# Minibinder variants against a bacterial thioredoxin domain-containing protein

The target is a thioredoxin domain-containing protein from bacteria.

Target sequence: MAAPYASNQPERSAIDATQGLVALDFGANWCGYCRAAEPLIDQALGDYPAARHIRVEDGPGRPLGRSFRIKLWPTVVVLKDGQEVARVVRPVDADAVRQALAQAGA

Starting binder: SMEGKLDKIVDAVEANPNVSLDDLEMDMMFLMAPMDDEDFDEANDALADFVKAVKADPKRMMRYFRRFIRRLRRIIRRFLRKLAQ

Predicted structure:
Amino acid sequence: MAAPYASNQPERSAIDATQGLVALDFGANWCGYCRAAEPLIDQALGDYPAARHIRVEDGPGRPLGRSFRIKLWPTVVVLKDGQEVARVVRPVDADAVRQALAQAGA
Amino acid sequence: SMEGKLDKIVDAVEANPNVSLDDLEMDMMFLMAPMDDEDFDEANDALADFVKAVKADPKRMMRYFRRFIRRLRRIIRRFLRKLAQ
Repeated sequence: MAAPYASNQPERSAIDATQGLVALDFGANWCGYCRAAEPLIDQALGDYPAARHIRVEDGPGRPLGRSFRIKLWPTVVVLKDGQEVARVVRPVDADAVRQALAQAGA
Repeated sequence: SMEGKLDKIVDAVEANPNVSLDDLEMDMMFLMAPMDDEDFDEANDALADFVKAVKADPKRMMRYFRRFIRRLRRIIRRFLRKLAQ
């Protein structure tokens, strides 16, 4: 069972300071789309063992998701050295997530 | 249409006020998604205010819902006017 989306969110500056490949995953624990996507996201990340997977809860009024302009759940933002290089919205298969991760040169 | 989708959500909530607050949040986020960043941010603030009010005082949920819908319709109309220009 994957870790839940964390209600305690990092500051945007901490996210911007990360190095390497990060999959920043925005969603909600009660969200069916998020639960359906979880195994797909995990499968894709299995091909990228150096990637950090950070699950952050989003919702109305939450500043981190708003700063990334998250509008639909789940959305996986792919970061390389703190910079967004791709995102995938409501992935329906692992290949969608792999393609986003590949754009980071991983 | 955005207004048509909103009307359907409003009709459903008026018909069954016991709707899950979580489900309503998701439906509203989905509805708001097409808006530009400025209008989405204002609508997101309005939704956050509604959710906070209902959690603090669930007995008056429909009062807060109708207030939220009035705010949201104003924002949507402003957004749609921008698209028409």

All structures and binding effects here are computed predictions, not experimental findings.

## Variant 1

Q: What follows from changing the binder's D to W at position 22, M to L at 26, F to Q at 40 and N to S at 44? On helix 2, D22 touches target W30, and M26 touches W30 and C31. On helix 3, F40 meets target K71, while N44 touches P60 and hydrogen-bonds to G61 and R66.

A: Predicted binding is far weaker, so the starting design remains the baseline. No reliable complex emerges, and no single substitution can be blamed.

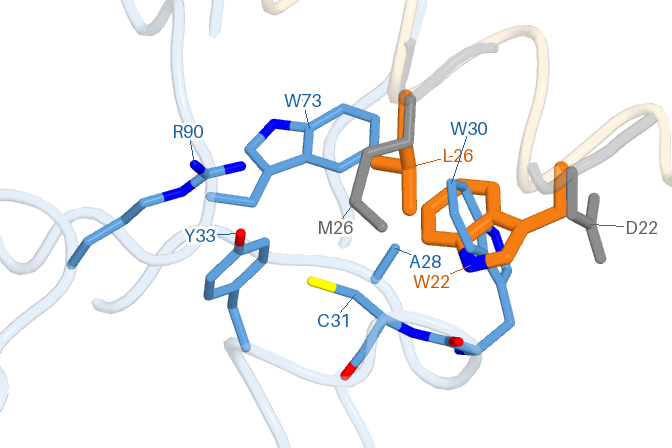
M to L at 26 and D to W at 22, overlaid on the baseline near target W30 and C31, with old side chains gray, new ones orange and target residues blue. Each close-up shows one of several predicted models, with close polar atoms joined by dashes; the discussion ignores those that don't recur across predictions.

## Variant 2

Q: Binder M35, in a loop, makes a backbone hydrogen bond to target K71. What does M to D at position 35 do?

A: The variant is predicted to bind worse and is set aside. Its placement is uncertain, so contacts cannot explain why.

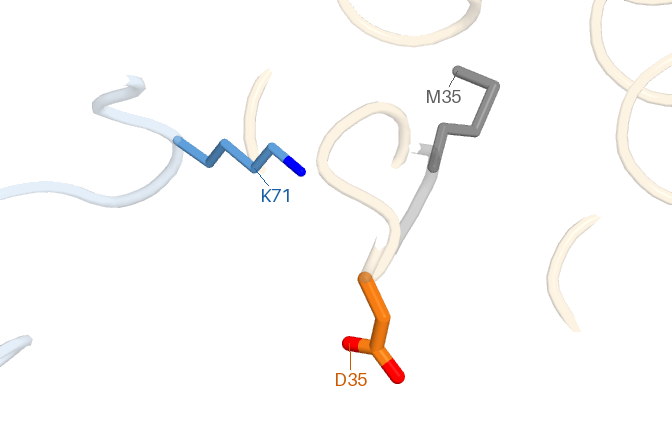
M to D at 35, overlaid on the baseline beside target K71.

## Variant 3

Q: Binder D22 rests against target W30. How does D to H at position 22 fare?

A: Predicted affinity is much higher, and this becomes the baseline. H22 still meets W30, and binder D37 gains a backbone hydrogen bond to target R69. A histidine ring probably suits the flat tryptophan better than a carboxylate, which is costly to shield from water.

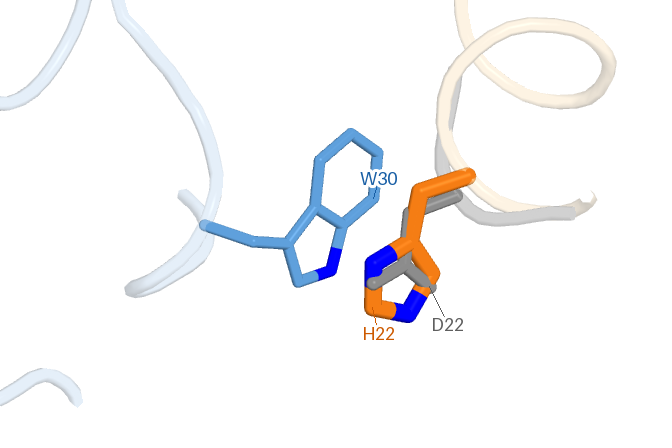
D to H at 22, beside target W30.

## Variant 4

Q: What about M to F at position 26, D to E at 37, F to W at 40 and D to N at 41? M26 touches target W30, C31 and W73, and F40 touches R66 and K71. On helix 3, D37 forms salt bridges with target R69 and K71, and D41 with R66 and R69.

A: This is a far poorer predicted binder, and the baseline stands. There is no dependable bound structure. Added bulk or lost charge could be responsible.

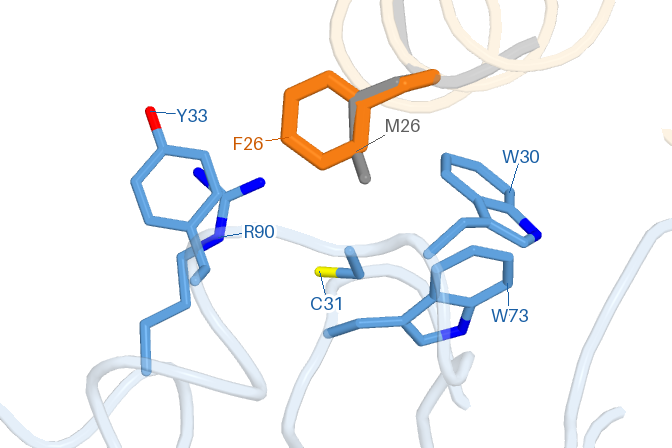
M to F at 26, overlaid on the baseline near target W30, C31 and W73.

## Variant 5

Q: Binder F40 lies against target R66 and K71. What comes of F to D at position 40?

A: The modelled interaction gets stronger, and D40 is carried forward. It still touches K71 and forms salt bridges with target R66 and R69, so charge pairing is the likely benefit. Binder M26 and M29 also gain contacts, although D37 loses its bridge to target K71 and N44 leaves P60.

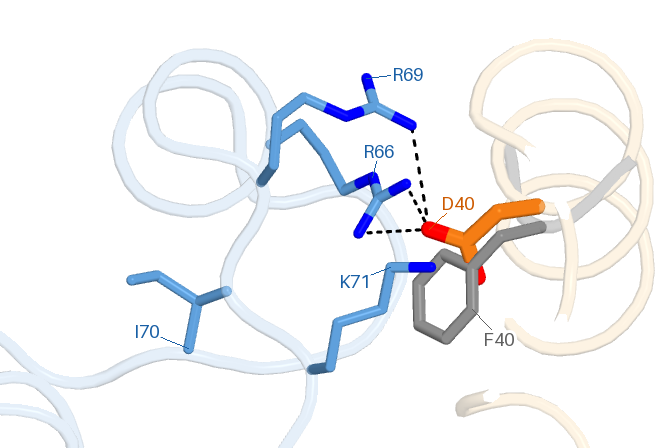
F to D at 40, among target R66, R69 and K71.

## Variant 6

Q: How do H to F at position 22, M to A at 29, A to D at 33 and M to F at 35 combine? H22 touches target W30, M29 spans K71, L72 and W73, and A33 meets L72. Binder A33 and M35 both make backbone hydrogen bonds to K71.

A: Predicted affinity is far lower, and none is kept. The binder cannot be placed reliably. Shortening M29 may remove useful hydrophobic contact, but that effect is not isolated.

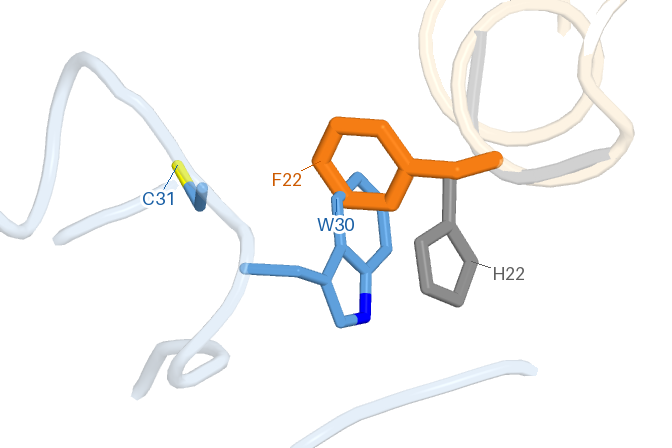
H to F at 22, overlaid on the baseline near target W30 and C31.

## Variant 7

Q: Binder N44 hydrogen-bonds to the backbone of target G61 and leans on R66. What does N to V at position 44 bring?

A: The variant is predicted to bind much worse, so N44 stays. Valine touches R66, but its side chain cannot hydrogen-bond to G61, which plausibly explains the drop. Binder M29 also loses touch with target K71 and L72, and F30 with Y33.

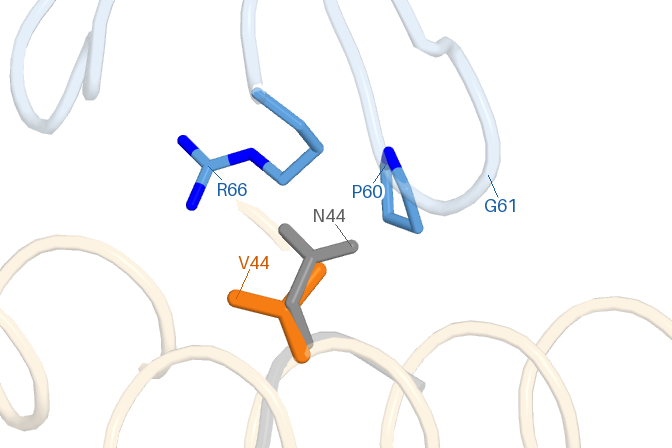
N to V at 44, near target P60, G61 and R66.

## Variant 8

Q: Binder E25, on helix 2, only grazes target W30 and P60. What happens with E to I at position 25?

A: Predicted binding is stronger, and I25 joins the baseline. It settles against both rings, which probably favor a hydrocarbon neighbor over a charged one. The gain comes despite binder M29 losing contact with target K71, and F30 with Y33 and R90.

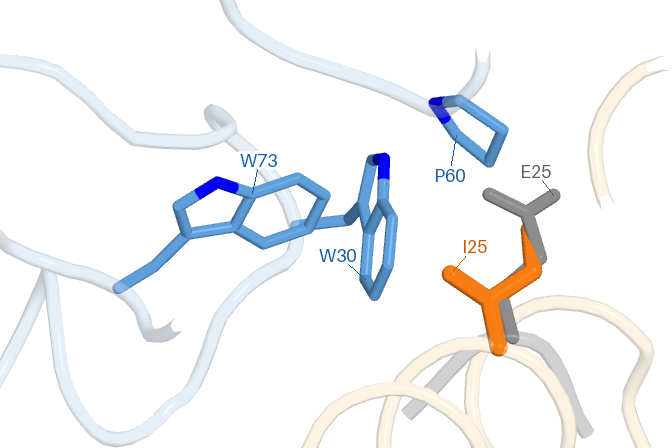
E to I at 25, near target W30, P60 and W73.

## Variant 9

Q: Binder M26 sits among target W30, C31, Y33 and W73. How does M to W at position 26 compare?

A: The modelled interaction gets weaker, so M26 is retained. Tryptophan keeps those neighbors and also reaches target R90, so lost contacts are not the explanation. Flexible methionine may fit this spot more comfortably than a large, rigid ring.

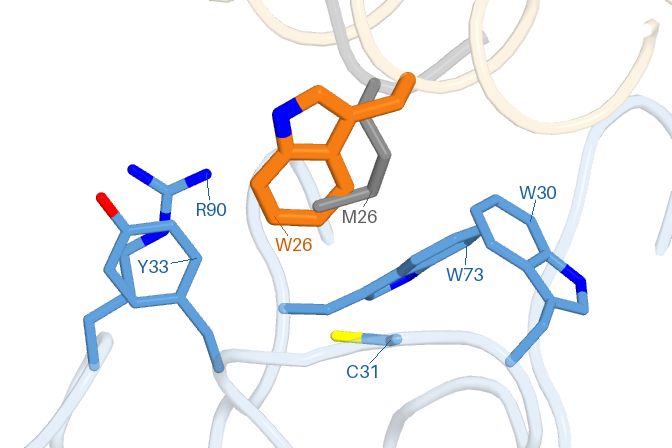
M to W at 26, among target W30, C31, Y33, W73 and R90.

## Variant 10

Q: What results from A to D at position 33, N to Q at 44, A to K at 48 and I to V at 76? A33 contacts target K71 and L72, N44 contacts G61 and R66, and A48 touches P60. Binder I76, on helix 4, has no lasting target contact.

A: Predicted binding is much weaker, leaving the baseline unchanged. D33 keeps alanine's contacts, K48 meets target P60 and G61, and Q44 loses the G61 hydrogen bond. Binder I25 also leaves P60, while D37 and D40 each lose a link to target R69. Glutamine may be too long here, though the blame could be shared.

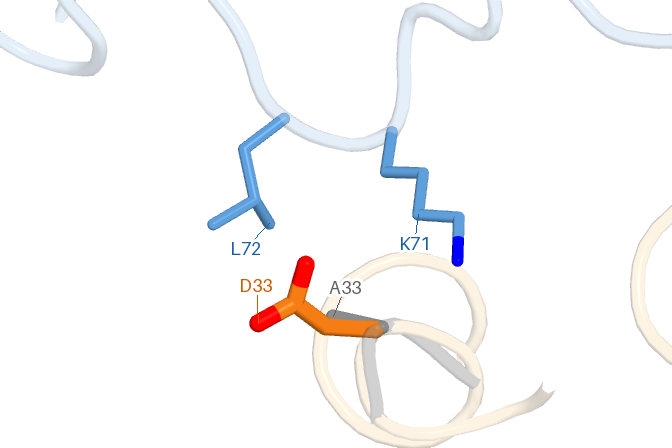
A to D at 33, beside target K71 and L72.

## Variant 11

Q: With binder N44 still bonded to target G61 and touching R66, what does N to D at position 44 do?

A: Predicted affinity is far lower, and the substitution is dropped. No trustworthy complex shows why. One possibility is that another acid beside binder D40, D41 and D45 concentrates too much negative charge.

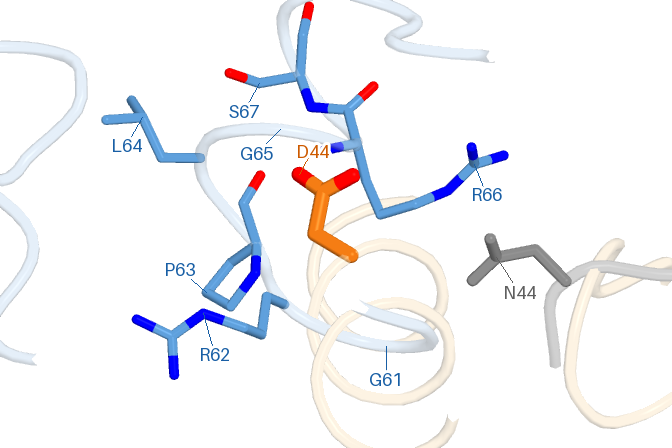
N to D at 44, overlaid on the baseline near target G61 and R66.

## Variant 12

Q: Binder D41 pairs with the positive charges of target R66 and R69. What follows D to G at position 41?

A: The result is a much poorer predicted binder, so D41 stays. The bound arrangement is uncertain, but glycine cannot form those salt bridges and may also loosen helix 3.

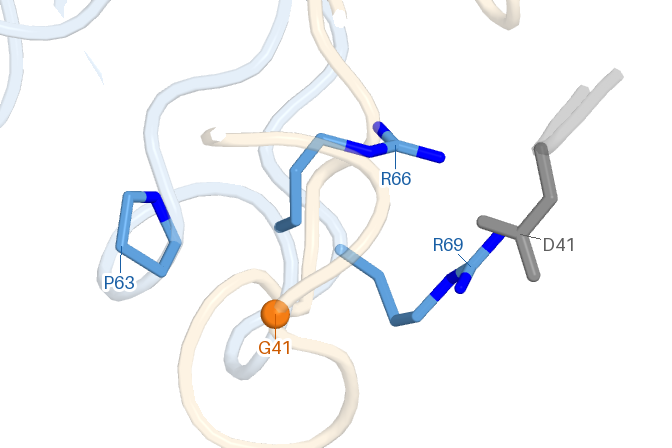
D to G at 41, overlaid on the baseline near target R66 and R69.

## Variant 13

Q: Binder H22 lies against target W30. How does H to I at position 22 fare?

A: The modelled interaction gets far weaker, and H22 remains. No convincing placement is found. A branched aliphatic side chain may be a poor replacement for a flat, polar ring.

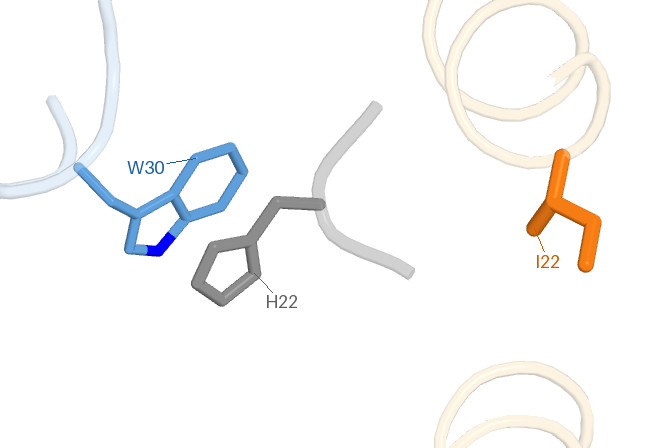
H to I at 22, overlaid on the baseline beside target W30.

## Variant 14

Q: Binder F30, on helix 2, just brushes target L72 and R90. What about F to M at position 30?

A: Predicted binding is about the same, and the baseline keeps F30. Methionine makes firmer contact with L72, which apparently adds little.

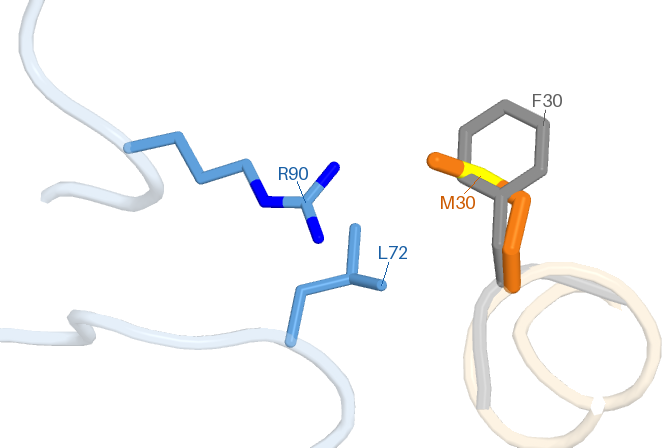
F to M at 30, near target L72 and R90.

## Variant 15

Q: What comes of H to F at position 22, A to D at 33, D to Y at 40 and L to R at 80? H22 touches target W30, A33 contacts K71 and L72, and D40 bridges to R66 and R69. Binder L80, on helix 4, makes no consistent target contact.

A: The variant is predicted to bind far worse and is discarded. F22 and D33 preserve the earlier contacts, while Y40 touches target R66 and K71 without salt bridges. Losing those bridges or the histidine may matter, but the effects cannot be separated.

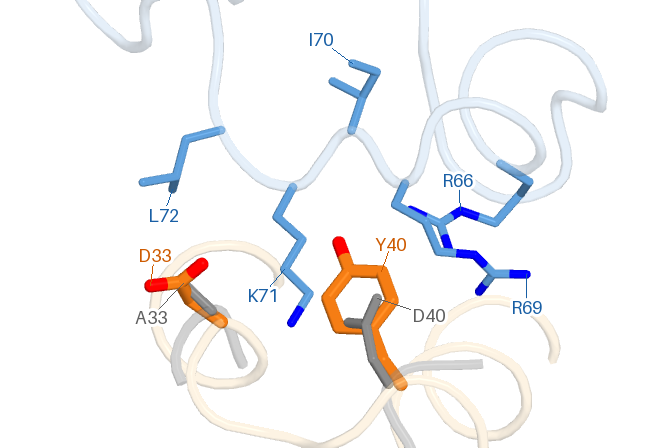
D to Y at 40 and A to D at 33, near target R66, R69, K71 and L72.

## Variant 16

Q: What does H to V at position 22 do, where the binder's histidine meets target W30?

A: Predicted affinity is much lower, so the baseline holds. As with isoleucine, the complex is poorly defined, suggesting that hydrophobicity alone is not enough here. Both residues also branch close to the backbone, which can be awkward in a helix.

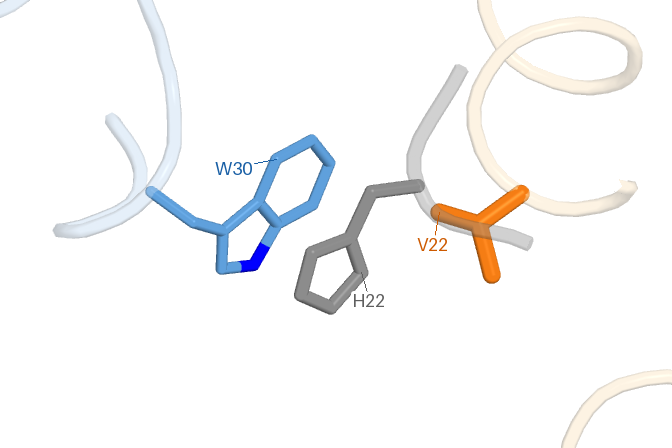
H to V at 22, overlaid on the baseline beside target W30.

## Variant 17

Q: How do K to E at position 8, F to D at 30, D to F at 40 and N to D at 44 combine? K8, on helix 1, has no regular target partner, and F30 skims target L72 and R90. D40 bridges to target R66 and R69, while N44 bonds to G61 and touches R66.

A: This is a better predicted binder, and all four substitutions are kept. D30 forms a salt bridge with target R90, F40 rests on K71, and E8 stays out of the interface. D44 retains the hydrogen bond to target G61, touches P60 and pairs with R66. Binder D37 regains its bridge to K71 and D41 engages R66 further, while A33 loses its hydrogen bond to K71.

Aspartate at 44 fares badly alone in variant 11, so its effect appears to depend on context. Removing the charge at 40 may make room for one at 44, but no single substitution can take the credit.

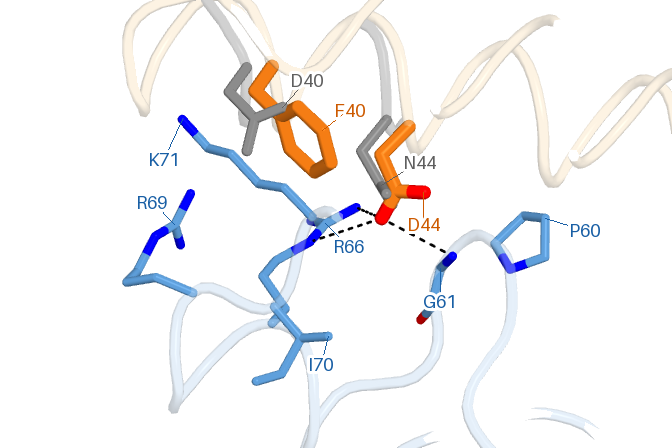
N to D at 44 and D to F at 40, near target P60, G61, R66 and K71.

## What the predictions favor

Variant 17 is the best design overall, with a confidently modelled interface and far stronger predicted binding than the start. It carries E8, H22, I25, D30 and D44, with position 40 back at its original phenylalanine.

Final binder: SMEGKLDEIVDAVEANPNVSLHDLIMDMMDLMAPMDDEDFDEADDALADFVKAVKADPKRMMRYFRRFIRRLRRIIRRFLRKLAQ

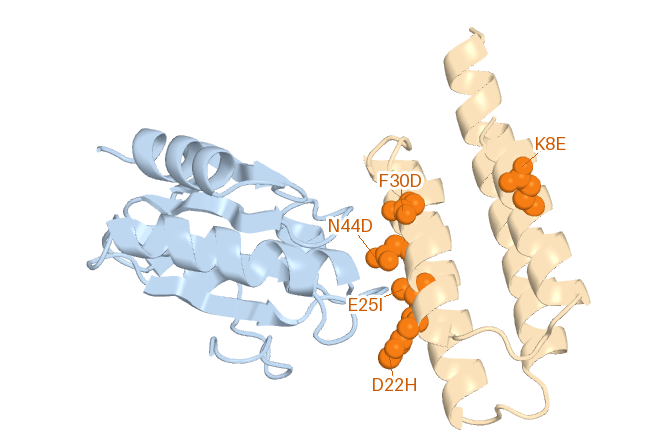
The final complex, with the target pale blue, the binder pale orange and side chains that differ from the start as orange spheres.

On binder helix 2, the predictions favor side chains that fit the target's ring-rich patch: histidine at 22 against W30, hydrophobic isoleucine at 25 against W30 and P60, and flexible methionine at 26 among W30, C31, Y33 and W73. Binder M29 and A33 extend this surface over target W73 and L72.

Toward the target's basic residues, they favor well-placed acids. Binder D30 faces R90, while D37, D41 and D45 engage the region of R66, R69 and K71. Position 44 does best with a short polar side chain that hydrogen-bonds to target G61: asparagine, or aspartate in the final combination.

The predictions argue against aspartate, isoleucine or valine at binder position 22, tryptophan at 26, aspartate at 35, glycine at 41 and valine at 44. Aspartate appears in favored designs at either 40 or 44, but the variant carrying both is predicted to bind far worse.